Researcher: The target is a DUF306 domain-containing protein from Cohaesibacter celericrescens: MKLTFAACLLASNFVSGTSQAQSLPPEQIKSILKLTKANWVAYRNYNGQQLVYFTHLESWKCGLTTVQYGLNDQPLNNNWPLAKCDEKQPNQVTKERPYLAFPLGHVKSIKLKLTFIDQTDSEIVEFKAP

The starting antibody Fv, numbered sequentially along each chain, is: VH: QVQLQQSGPGLVKPSGTLSLTCAVSGASITSGDLWSWVRQSPGRGLEWIGGIYGVGAAFYSPSLKSRVTMSVDQPKNQFSLHLTSVTAADTAVYYCARQDGFIQYWGQGTLVTVSS VL: DIQLTQSPSSLSVSVGDRVTITCRASQAISDLLAWYQQKPGKAPKLLLYAAGFLESGVPSRFSGSGSGTDFTLTISSLQPEDFATYYCQHYNVYQFFGGGTKVEIK

Backbone model:
């Protein structure tokens, strides 16, 4: 009951239609992040490097406390250092480089776990490099 | 191949409601993309109206939010735009779009004229 | 609100010319900028995203650069099919378009 109906109800009441003076309620951000799992990581090759982007997580950082990751089946021992939430511009991505850079082909996969503001965790999601 | 097919009337009376529907093929409406509407007029160029996730979470342009609603029909794999209290300033070509941050796919466009 | 200012608003150029179009954001937007090409009567077509990444099928004569507030689109050697209007877009949850740059035959 709670997850399905809460997502539908929250969607119809998004405050984000105002002049972006406020972040969405944390429960709505959690629902969006769960819907958009495919966007948590993007792989790109650029200028001889493999880039691993977390831009989507930076857009929704006001609903997150931590982003943990592990490369190539390593344990989730790394943290992505989320930018500080700014409630006046909650969705603004302020990092100049919202990515990690590696030699081409270095990352075969990355596993992520998100911790939401309410202290609950996401499932662990794996993103295989193309 | 993802395709976006628009339908809806091209003529709307002042103070009426503009209603358009976009049918999605080649992808599920619940894919986690933002399904959006953009309009274009000679005086204002391209203007993002808003977008909706397939589960009904919607985001609207601040300048239009008081007059805009969007909805998803999951069984039909469609999403729709409703803009109320229209004036001549709302005359534009309206595009639906599939958005993953940036817009990858655009509908064919529908010219909507607001006129008596 | 984020405002995008494109310069110039129009260009008169010849086939083979190098074309540079700029887009300036009213505040830092990271690399979250896309470029679109639009021909009359057609929907816009994505060219570049993340400031400088080419969309699949876009010719390599198109390139983009920038981060923060200042972005450029470059066409290294203009072809006849490149006469069009070009738009920049900042993309996030909320979307903002530049005013466009019309590239015309001289």
């Amino acid at each position: 009951m709670k997850l399905t109906f809460a997502a539908c109800l929250l969607a119809s009441n998004f405050v984000s239609g105002t002049s972006q003076a406020q972040s969405l309620p944390p429960e709505q951000i959690k629902s969006i992040l769960k819907l958009t799992k495919a966007n948590w990581v993007a792989y790109r090759n650029y200028n001889g490097q493999q880039l691993v982007y977390f831009t989507h997580l930076e857009s929704w950082k006001c609903g997150l406390t931590t982003v943990q990751y592990g490369l190539n089946d390593q344990p989730l021992n790394n943290n992505w250092p989320l930018a500080k939430c700014d409630e006046k511009q909650p969705n603004q991505v302020t990092k100049e480089r919202p990515y990690l850079a590696f030699p081409l082909g270095h990352v075969k996969s990355i596993k992520l776990k998100l911790t939401f503001i309410d202290q609950t965790d996401s499932e662990i999601v794996e993103f295989k490099a193309p | 191949q993802v395709q976006l097919q628009q339908s809806g009337p091209g003529l709307v009376k002042p103070s009426g409601t503009l209603s358009l529907t976009c049918a999605v093929s080649g992808a599920s409406i619940t894919s986690g993309d933002l399904w959006s509407w953009v309009r274009q007029s000679p005086g204002r160029g391209l203007e993002w109206i808003g977008g909706i996730y397939g589960v009904g979470a919607a985001f609207y342009s601040p300048s239009l939010k008081s007059r805009v609603t969007m909805s998803v029909d999951q069984p039909k794999n469609q999403f729709s735009l409703h803009l109320t209290s229209v004036t001549a300033a709302d005359t534009a070509v309206y595009y639906c779009a599939r958005q993953d941050g940036f817009i990858q796919y655009w509908g064919q466009g529908t010219l909507v004229t607001v006129s008596s | 609100d984020i405002q995008l200012t494109q310069s110039p608003s129009s260009l008169s150029v010849s086939v083979g010319d190098r074309v540079t179009i700029t887009c300036r954001a009213s505040q830092a937007i990271s690399d979250l900028l896309a470029w679109y090409q639009q021909k009359p009567g057609k929907a816009p077509k994505l060219l570049l995203y993340a400031a400088g990444f080419l969309e699949s099928g876009v010719p390599s004569r198109f390139s983009g650069s920038g981060s923060g507030t200042d972005f450029t689109l470059t066409i290294s050697s203009l072809q006849p099919e490149d006469f069009a209007t070009y738009y920049c877009q900042h993309y996030n949850v909320y979307q903002f378009f530049g005013g466009g740059t019309k590239v015309e035959i001289k």

How does it sit?

Modeller: All structures and binding effects here are computed, not measured. I prefix binder residues with VH or VL; the others are the target's. VH Y53, VH V55 and VH F59 cover a hydrophobic patch including I32, L35 and W60. VL Y49 and VL F53 lie against R44, while VL CDR1 and CDR3 hydrogen-bond along the Q89 to K95 loop.

Researcher: What does VL A50->N/V93->L/Y94->Q do to affinity?

Modeller: Predicted affinity falls. VL N50 reaches target Y53 and VL L93 keeps the valine's partners, but VL Q94 loses the hydrogen bond to S16. The pose shifts, and VH D100 loses its bond to N39.

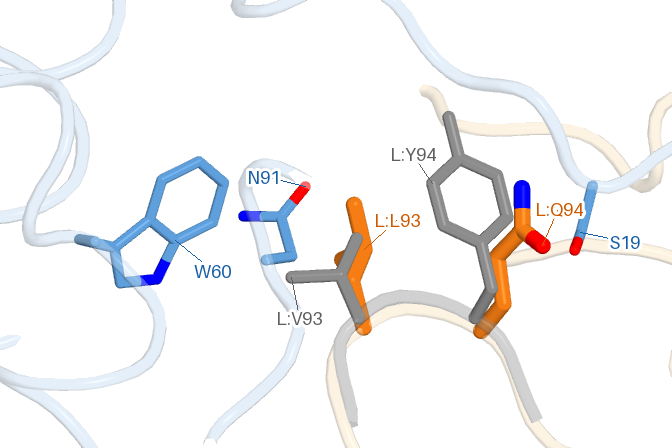
VL V93->L/Y94->Q near target W60 and N91, with old side chains gray, new ones orange and target residues blue. In every panel, a dashed line is a polar contact in that particular model; the description keeps to bonds found in a majority of the models.

Researcher: Does VL D31->G/F53->I raise, lower or preserve binding?

Modeller: It sharply lowers predicted binding. VL D31 hydrogen-bonded to target Y53, and VL F53 rested on R44 and Y46. The mutant cannot be placed reliably, so its contacts are unknown.

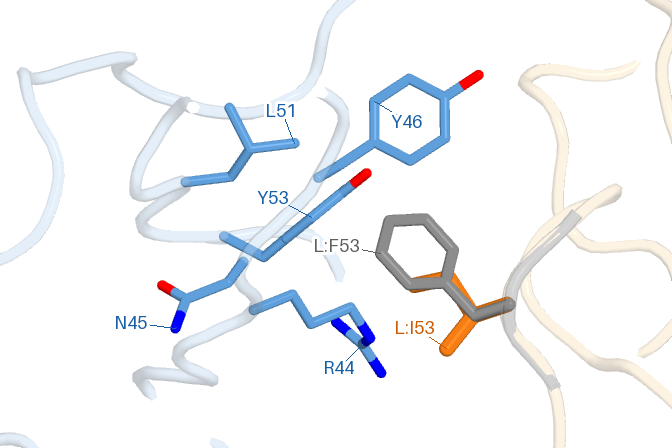
VL F53->I overlaid on the earlier pose, near target R44 and Y46.

Researcher: Would VH G32->L/Y60->P bind less well than the start?

Modeller: Yes, far less well, by prediction, with no dependable pose. VH G32 only grazed the target and VH Y60 had no stable contact; added bulk or proline's rigidity may distort their loops.

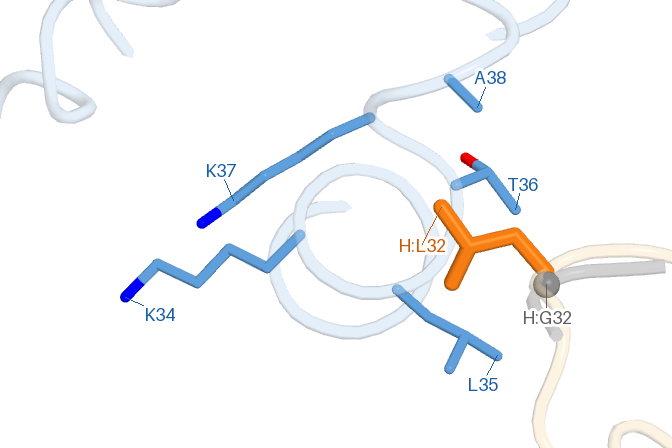
VH G32->L overlaid on the earlier pose, near target L35 and T36.

Researcher: How does affinity respond to VL A50->I/F53->G/Y94->P?

Modeller: Predicted affinity falls steeply, and the placement is uncertain. Removing aromatic residues that met R44, Y46 and S16 is a plausible cause.

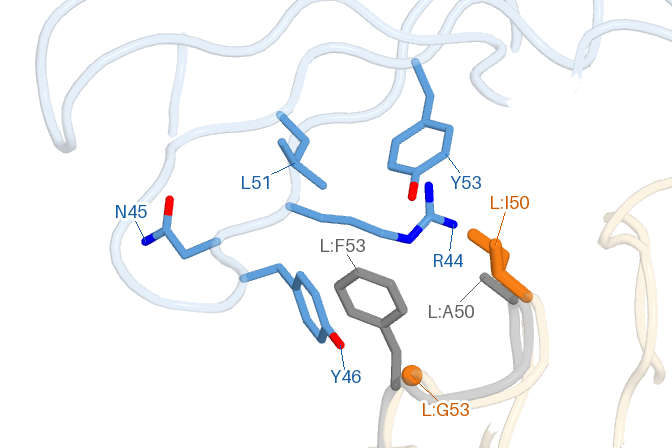
VL A50->I/F53->G overlaid on the earlier pose, near target R44, Y46 and Y53.

Researcher: Which way does VH D100->G/VL S30->L move binding?

Modeller: It greatly lowers modelled binding, leaving no trustworthy pose. Neither new side chain can supply the old hydrogen bonds, to N39 and the K95 backbone respectively.

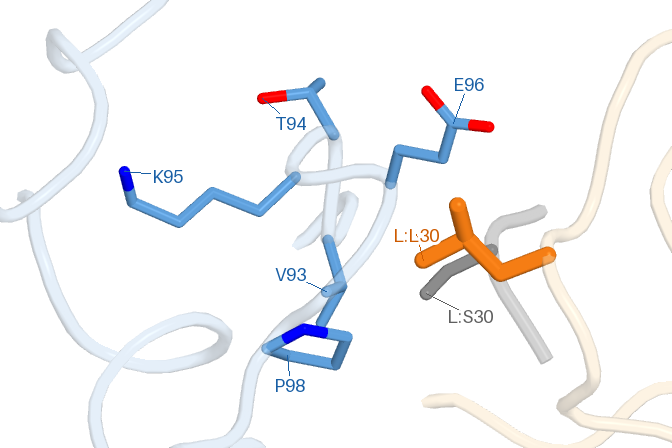
VL S30->L near target V93 and K95.

Researcher: Would VH A57->I/F102->W bind less well?

Modeller: No, it is predicted to bind far better, becoming the best design so far. In a shifted pose, VH I57 trades alanine's contact with F14 for Q28 and I32. VH W102 brushes R44, where phenylalanine had no regular partner. Either larger side chain may improve the fit.

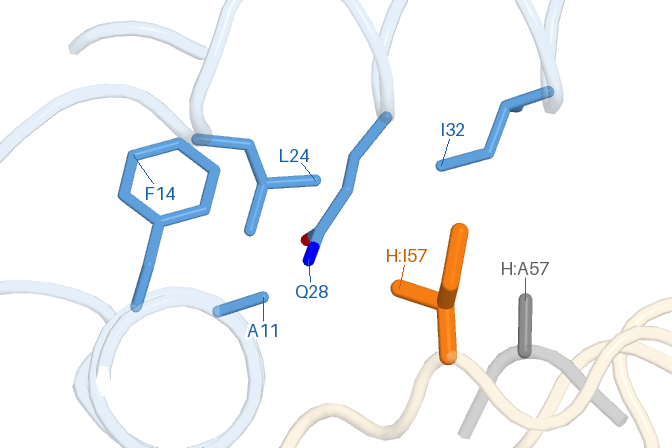
VH A57->I near target F14, Q28 and I32.

Researcher: What happens on adding VH T30->S/VL G52->V?

Modeller: Predicted affinity rises, and both are kept. VH S30 skims L35 as threonine did, while VL V52 settles against Y46, which glycine hardly reached. That added CDR2 packing is the likelier explanation.

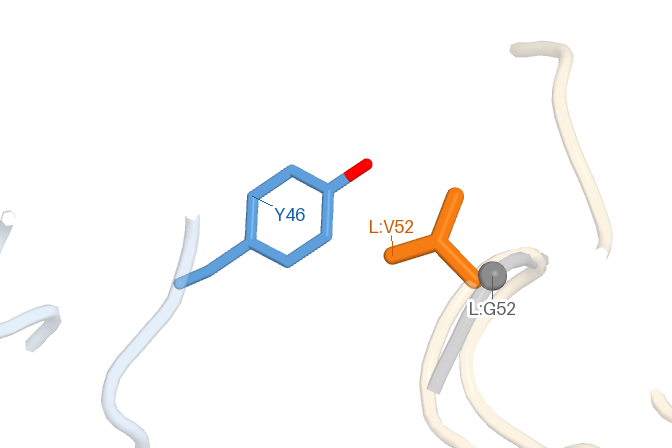
VL G52->V beside target Y46.

Researcher: Does VL L32->Q/Y94->G raise, lower or preserve binding?

Modeller: It lowers predicted binding. VL Q32 keeps target V93 but loses T55, and VL G94 gives up a faint contact with N91. The binder shifts, gaining some contacts but losing hydrogen bonds to Q89, Q92 and S59.

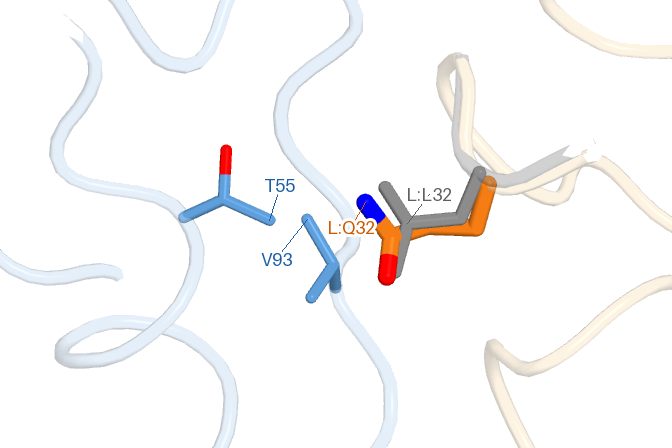
VL L32->Q near target T55 and V93.

Researcher: Would VH D33->A/VL Y94->G bind less well than the best design so far?

Modeller: No, about as well, by prediction, and it is not adopted. VH position 33 has no lasting contact either way. The light touch of VL Y94 on N91 seems dispensable here, as do two hydrogen bonds lost from VL N92.

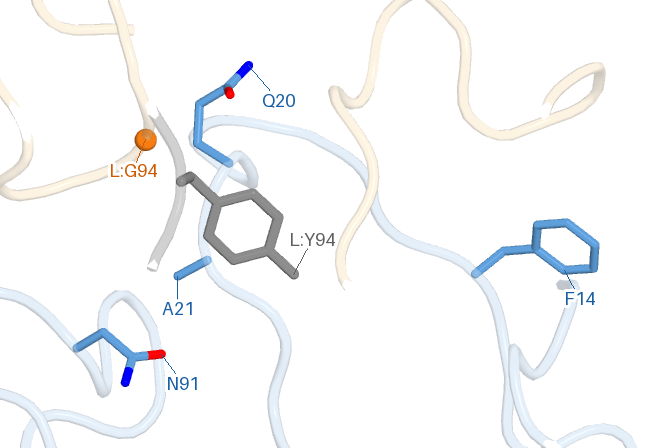
VL Y94->G near target F14 and N91.

Researcher: Describe the effect of VL S30->F/Y49->K/Y94->S.

Modeller: Predicted affinity drops sharply. VL F30 lies along T94 to E96 but lacks serine's bond to the K95 backbone. VL K49 leaves R44, perhaps through charge repulsion, and VL S94 leaves N91. The shifted pose also loses bonds to Q89 and Q92.

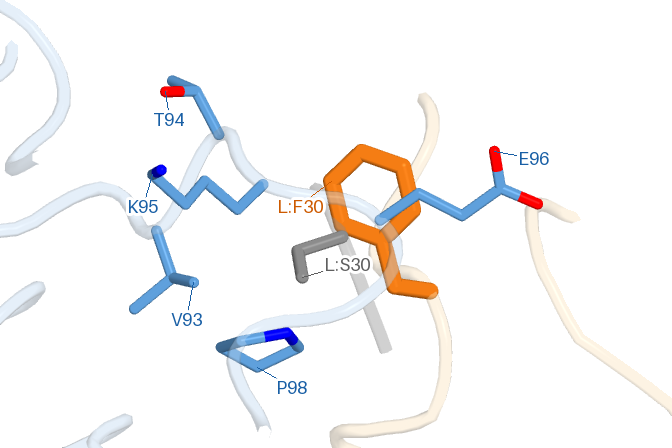
VL S30->F near target T94, K95 and E96.

Researcher: Does VL L32->Q/E55->Q alter binding?

Modeller: It preserves predicted binding and is not carried forward. VL Q32 covers target T55 and V93 as leucine did, and VL position 55 stays without a regular partner.

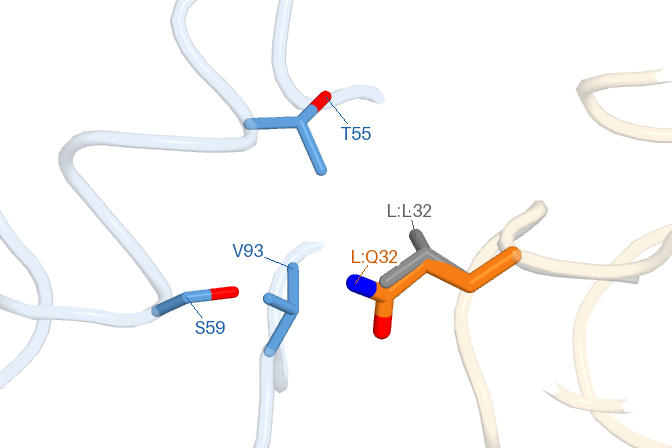
VL L32->Q near target T55, S59 and V93.

Researcher: Would VH G54->S/VH Q99->R/VL L32->Q bind less well?

Modeller: No, it is expected to bind better, and becomes the best design so far. Local contacts hardly explain why: VH S54 still grazes L35, VH R99 gains no partner, and VL Q32 loses T55. Elsewhere, VH Y53 gains W60 and VH W102 settles onto A42 and R44, possibly outweighing several lost hydrogen bonds.

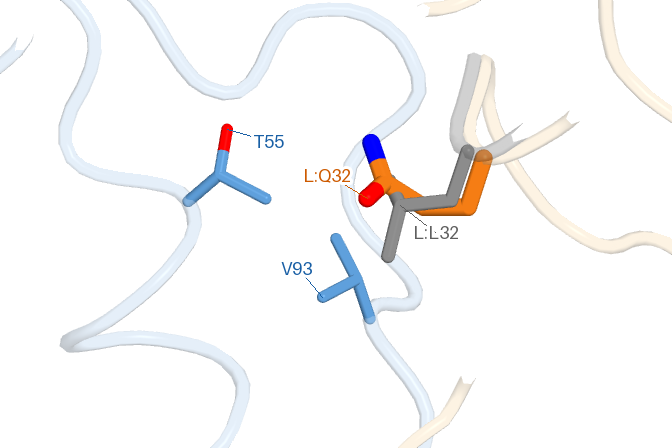
VL L32->Q beside target T55 and V93.

Researcher: How does affinity change with VH F59->V/VL F53->N?

Modeller: Predicted affinity falls. VH F59 spanned L24, I32 and W60, whereas valine scarcely reaches L24. VL N53 hydrogen-bonds to target Y53 but forfeits the ring's packing there and against R44 and Y46.

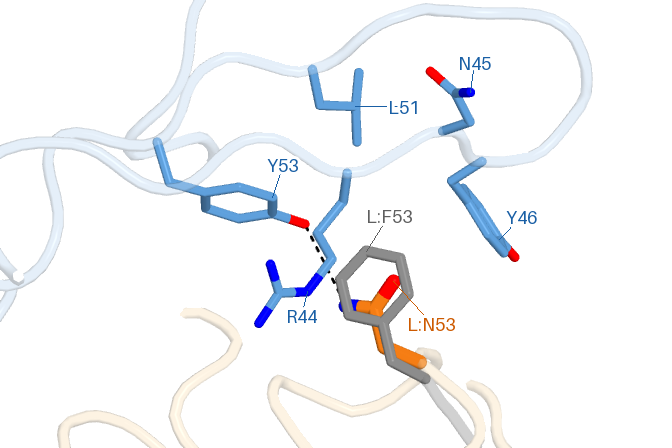
VL F53->N near target R44, Y46 and Y53.

Researcher: Does VH V55->Y/F59->H/W102->F raise, lower or preserve binding?

Modeller: It lowers computed binding substantially. VH Y55 adds I32, but VH H59 loses I32 and W60, and VH F102 only brushes R44 where tryptophan covered target A42, R44 and Y53. The pose also moves.

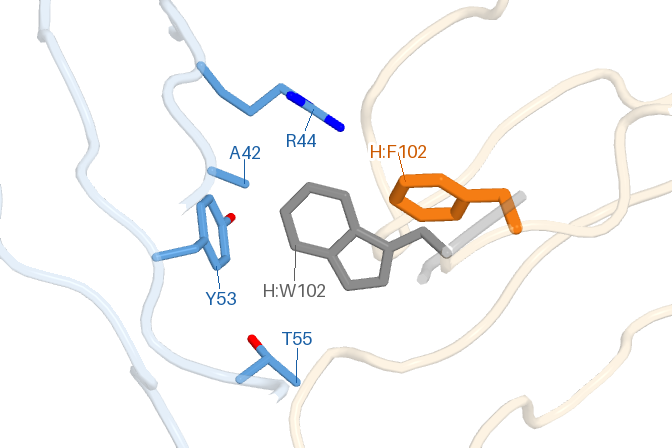
VH W102->F near target A42, R44 and Y53.

Researcher: Would the VH G56->Y/VL I29->F/VL S30->F mutant bind less well?

Modeller: Yes, less well, as modelled. VH Y56 gains L10, VL position 29 remains marginal, and VL F30 again sacrifices the K95 bond. As the binder shifts, VH Y53 and VH V55 come off L35.

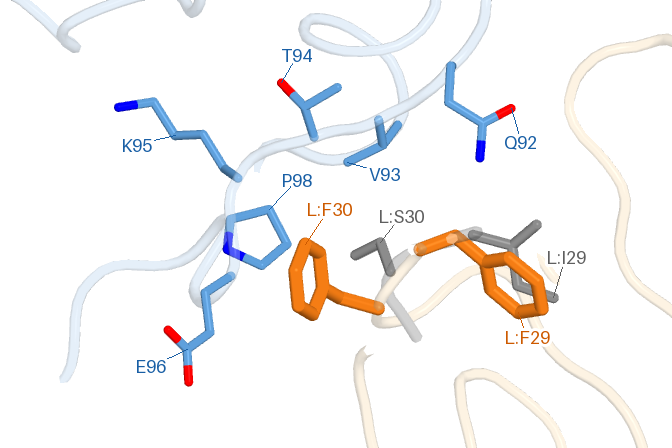
VL I29->F/S30->F near target Q92, V93 and K95.

Researcher: And affinity after VH Y53->V/VH I57->K/VL Y49->E?

Modeller: Predicted affinity falls a long way. VH V53 loses nearly all of tyrosine's packing, VH K57 hydrogen-bonds to Q28 but leaves I32, and the pose shifts. VL E49 forms a salt bridge with R44, replacing packing and a hydrogen bond. The polar gains apparently cannot repay the lost hydrophobic contact.

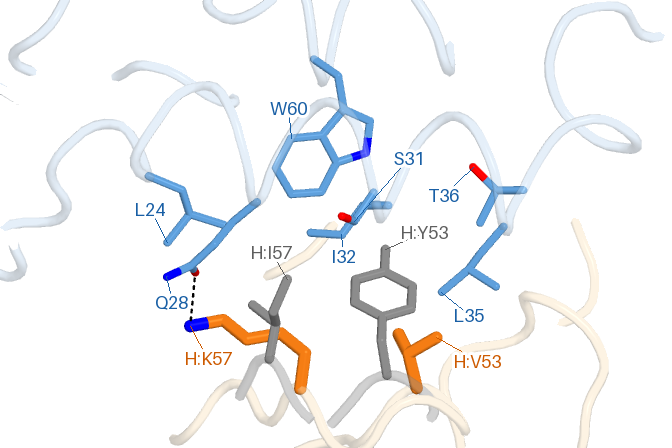
VH Y53->V/I57->K near target Q28, I32, L35 and W60.

Researcher: Which design is best overall?

Modeller: The one carrying VH T30->S/G54->S/A57->I/Q99->R/F102->W and VL L32->Q/G52->V, with a confidently modelled interface and far better predicted binding than the start: VH: QVQLQQSGPGLVKPSGTLSLTCAVSGASISSGDLWSWVRQSPGRGLEWIGGIYSVGIAFYSPSLKSRVTMSVDQPKNQFSLHLTSVTAADTAVYYCARRDGWIQYWGQGTLVTVSS VL: DIQLTQSPSSLSVSVGDRVTITCRASQAISDQLAWYQQKPGKAPKLLLYAAVFLESGVPSRFSGSGSGTDFTLTISSLQPEDFATYYCQHYNVYQFFGGGTKVEIK

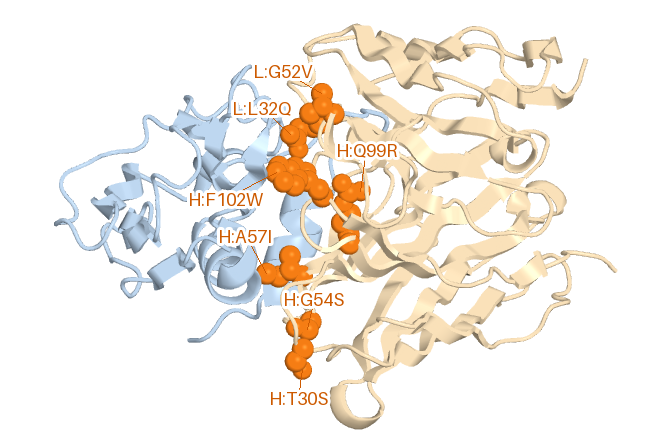
The final complex, with the target pale blue, the binder pale orange and substituted side chains as orange spheres.

Researcher: What does this target want from a binder?

Modeller: The predictions favor broad hydrophobic and aromatic cover on two surfaces. Around I32, L35 and W60, that means rings at VH 53 and VH 59 and branched aliphatic side chains at VH 55 and VH 57. On the strands bearing R44 and Y46, it means VH W102, VL Y49, VL V52 and VL F53. Along the Q89 to K95 loop, they favor hydrogen-bonding partners, particularly a small serine at VL 30.

They disfavor shrinking those rings, exchanging their packing for charge, and adding bulk at VL 30. VL L32->Q and VL Y94->G are each tolerated in other combinations but fare worse together. Since every mutant combines substitutions, these individual preferences remain inferences.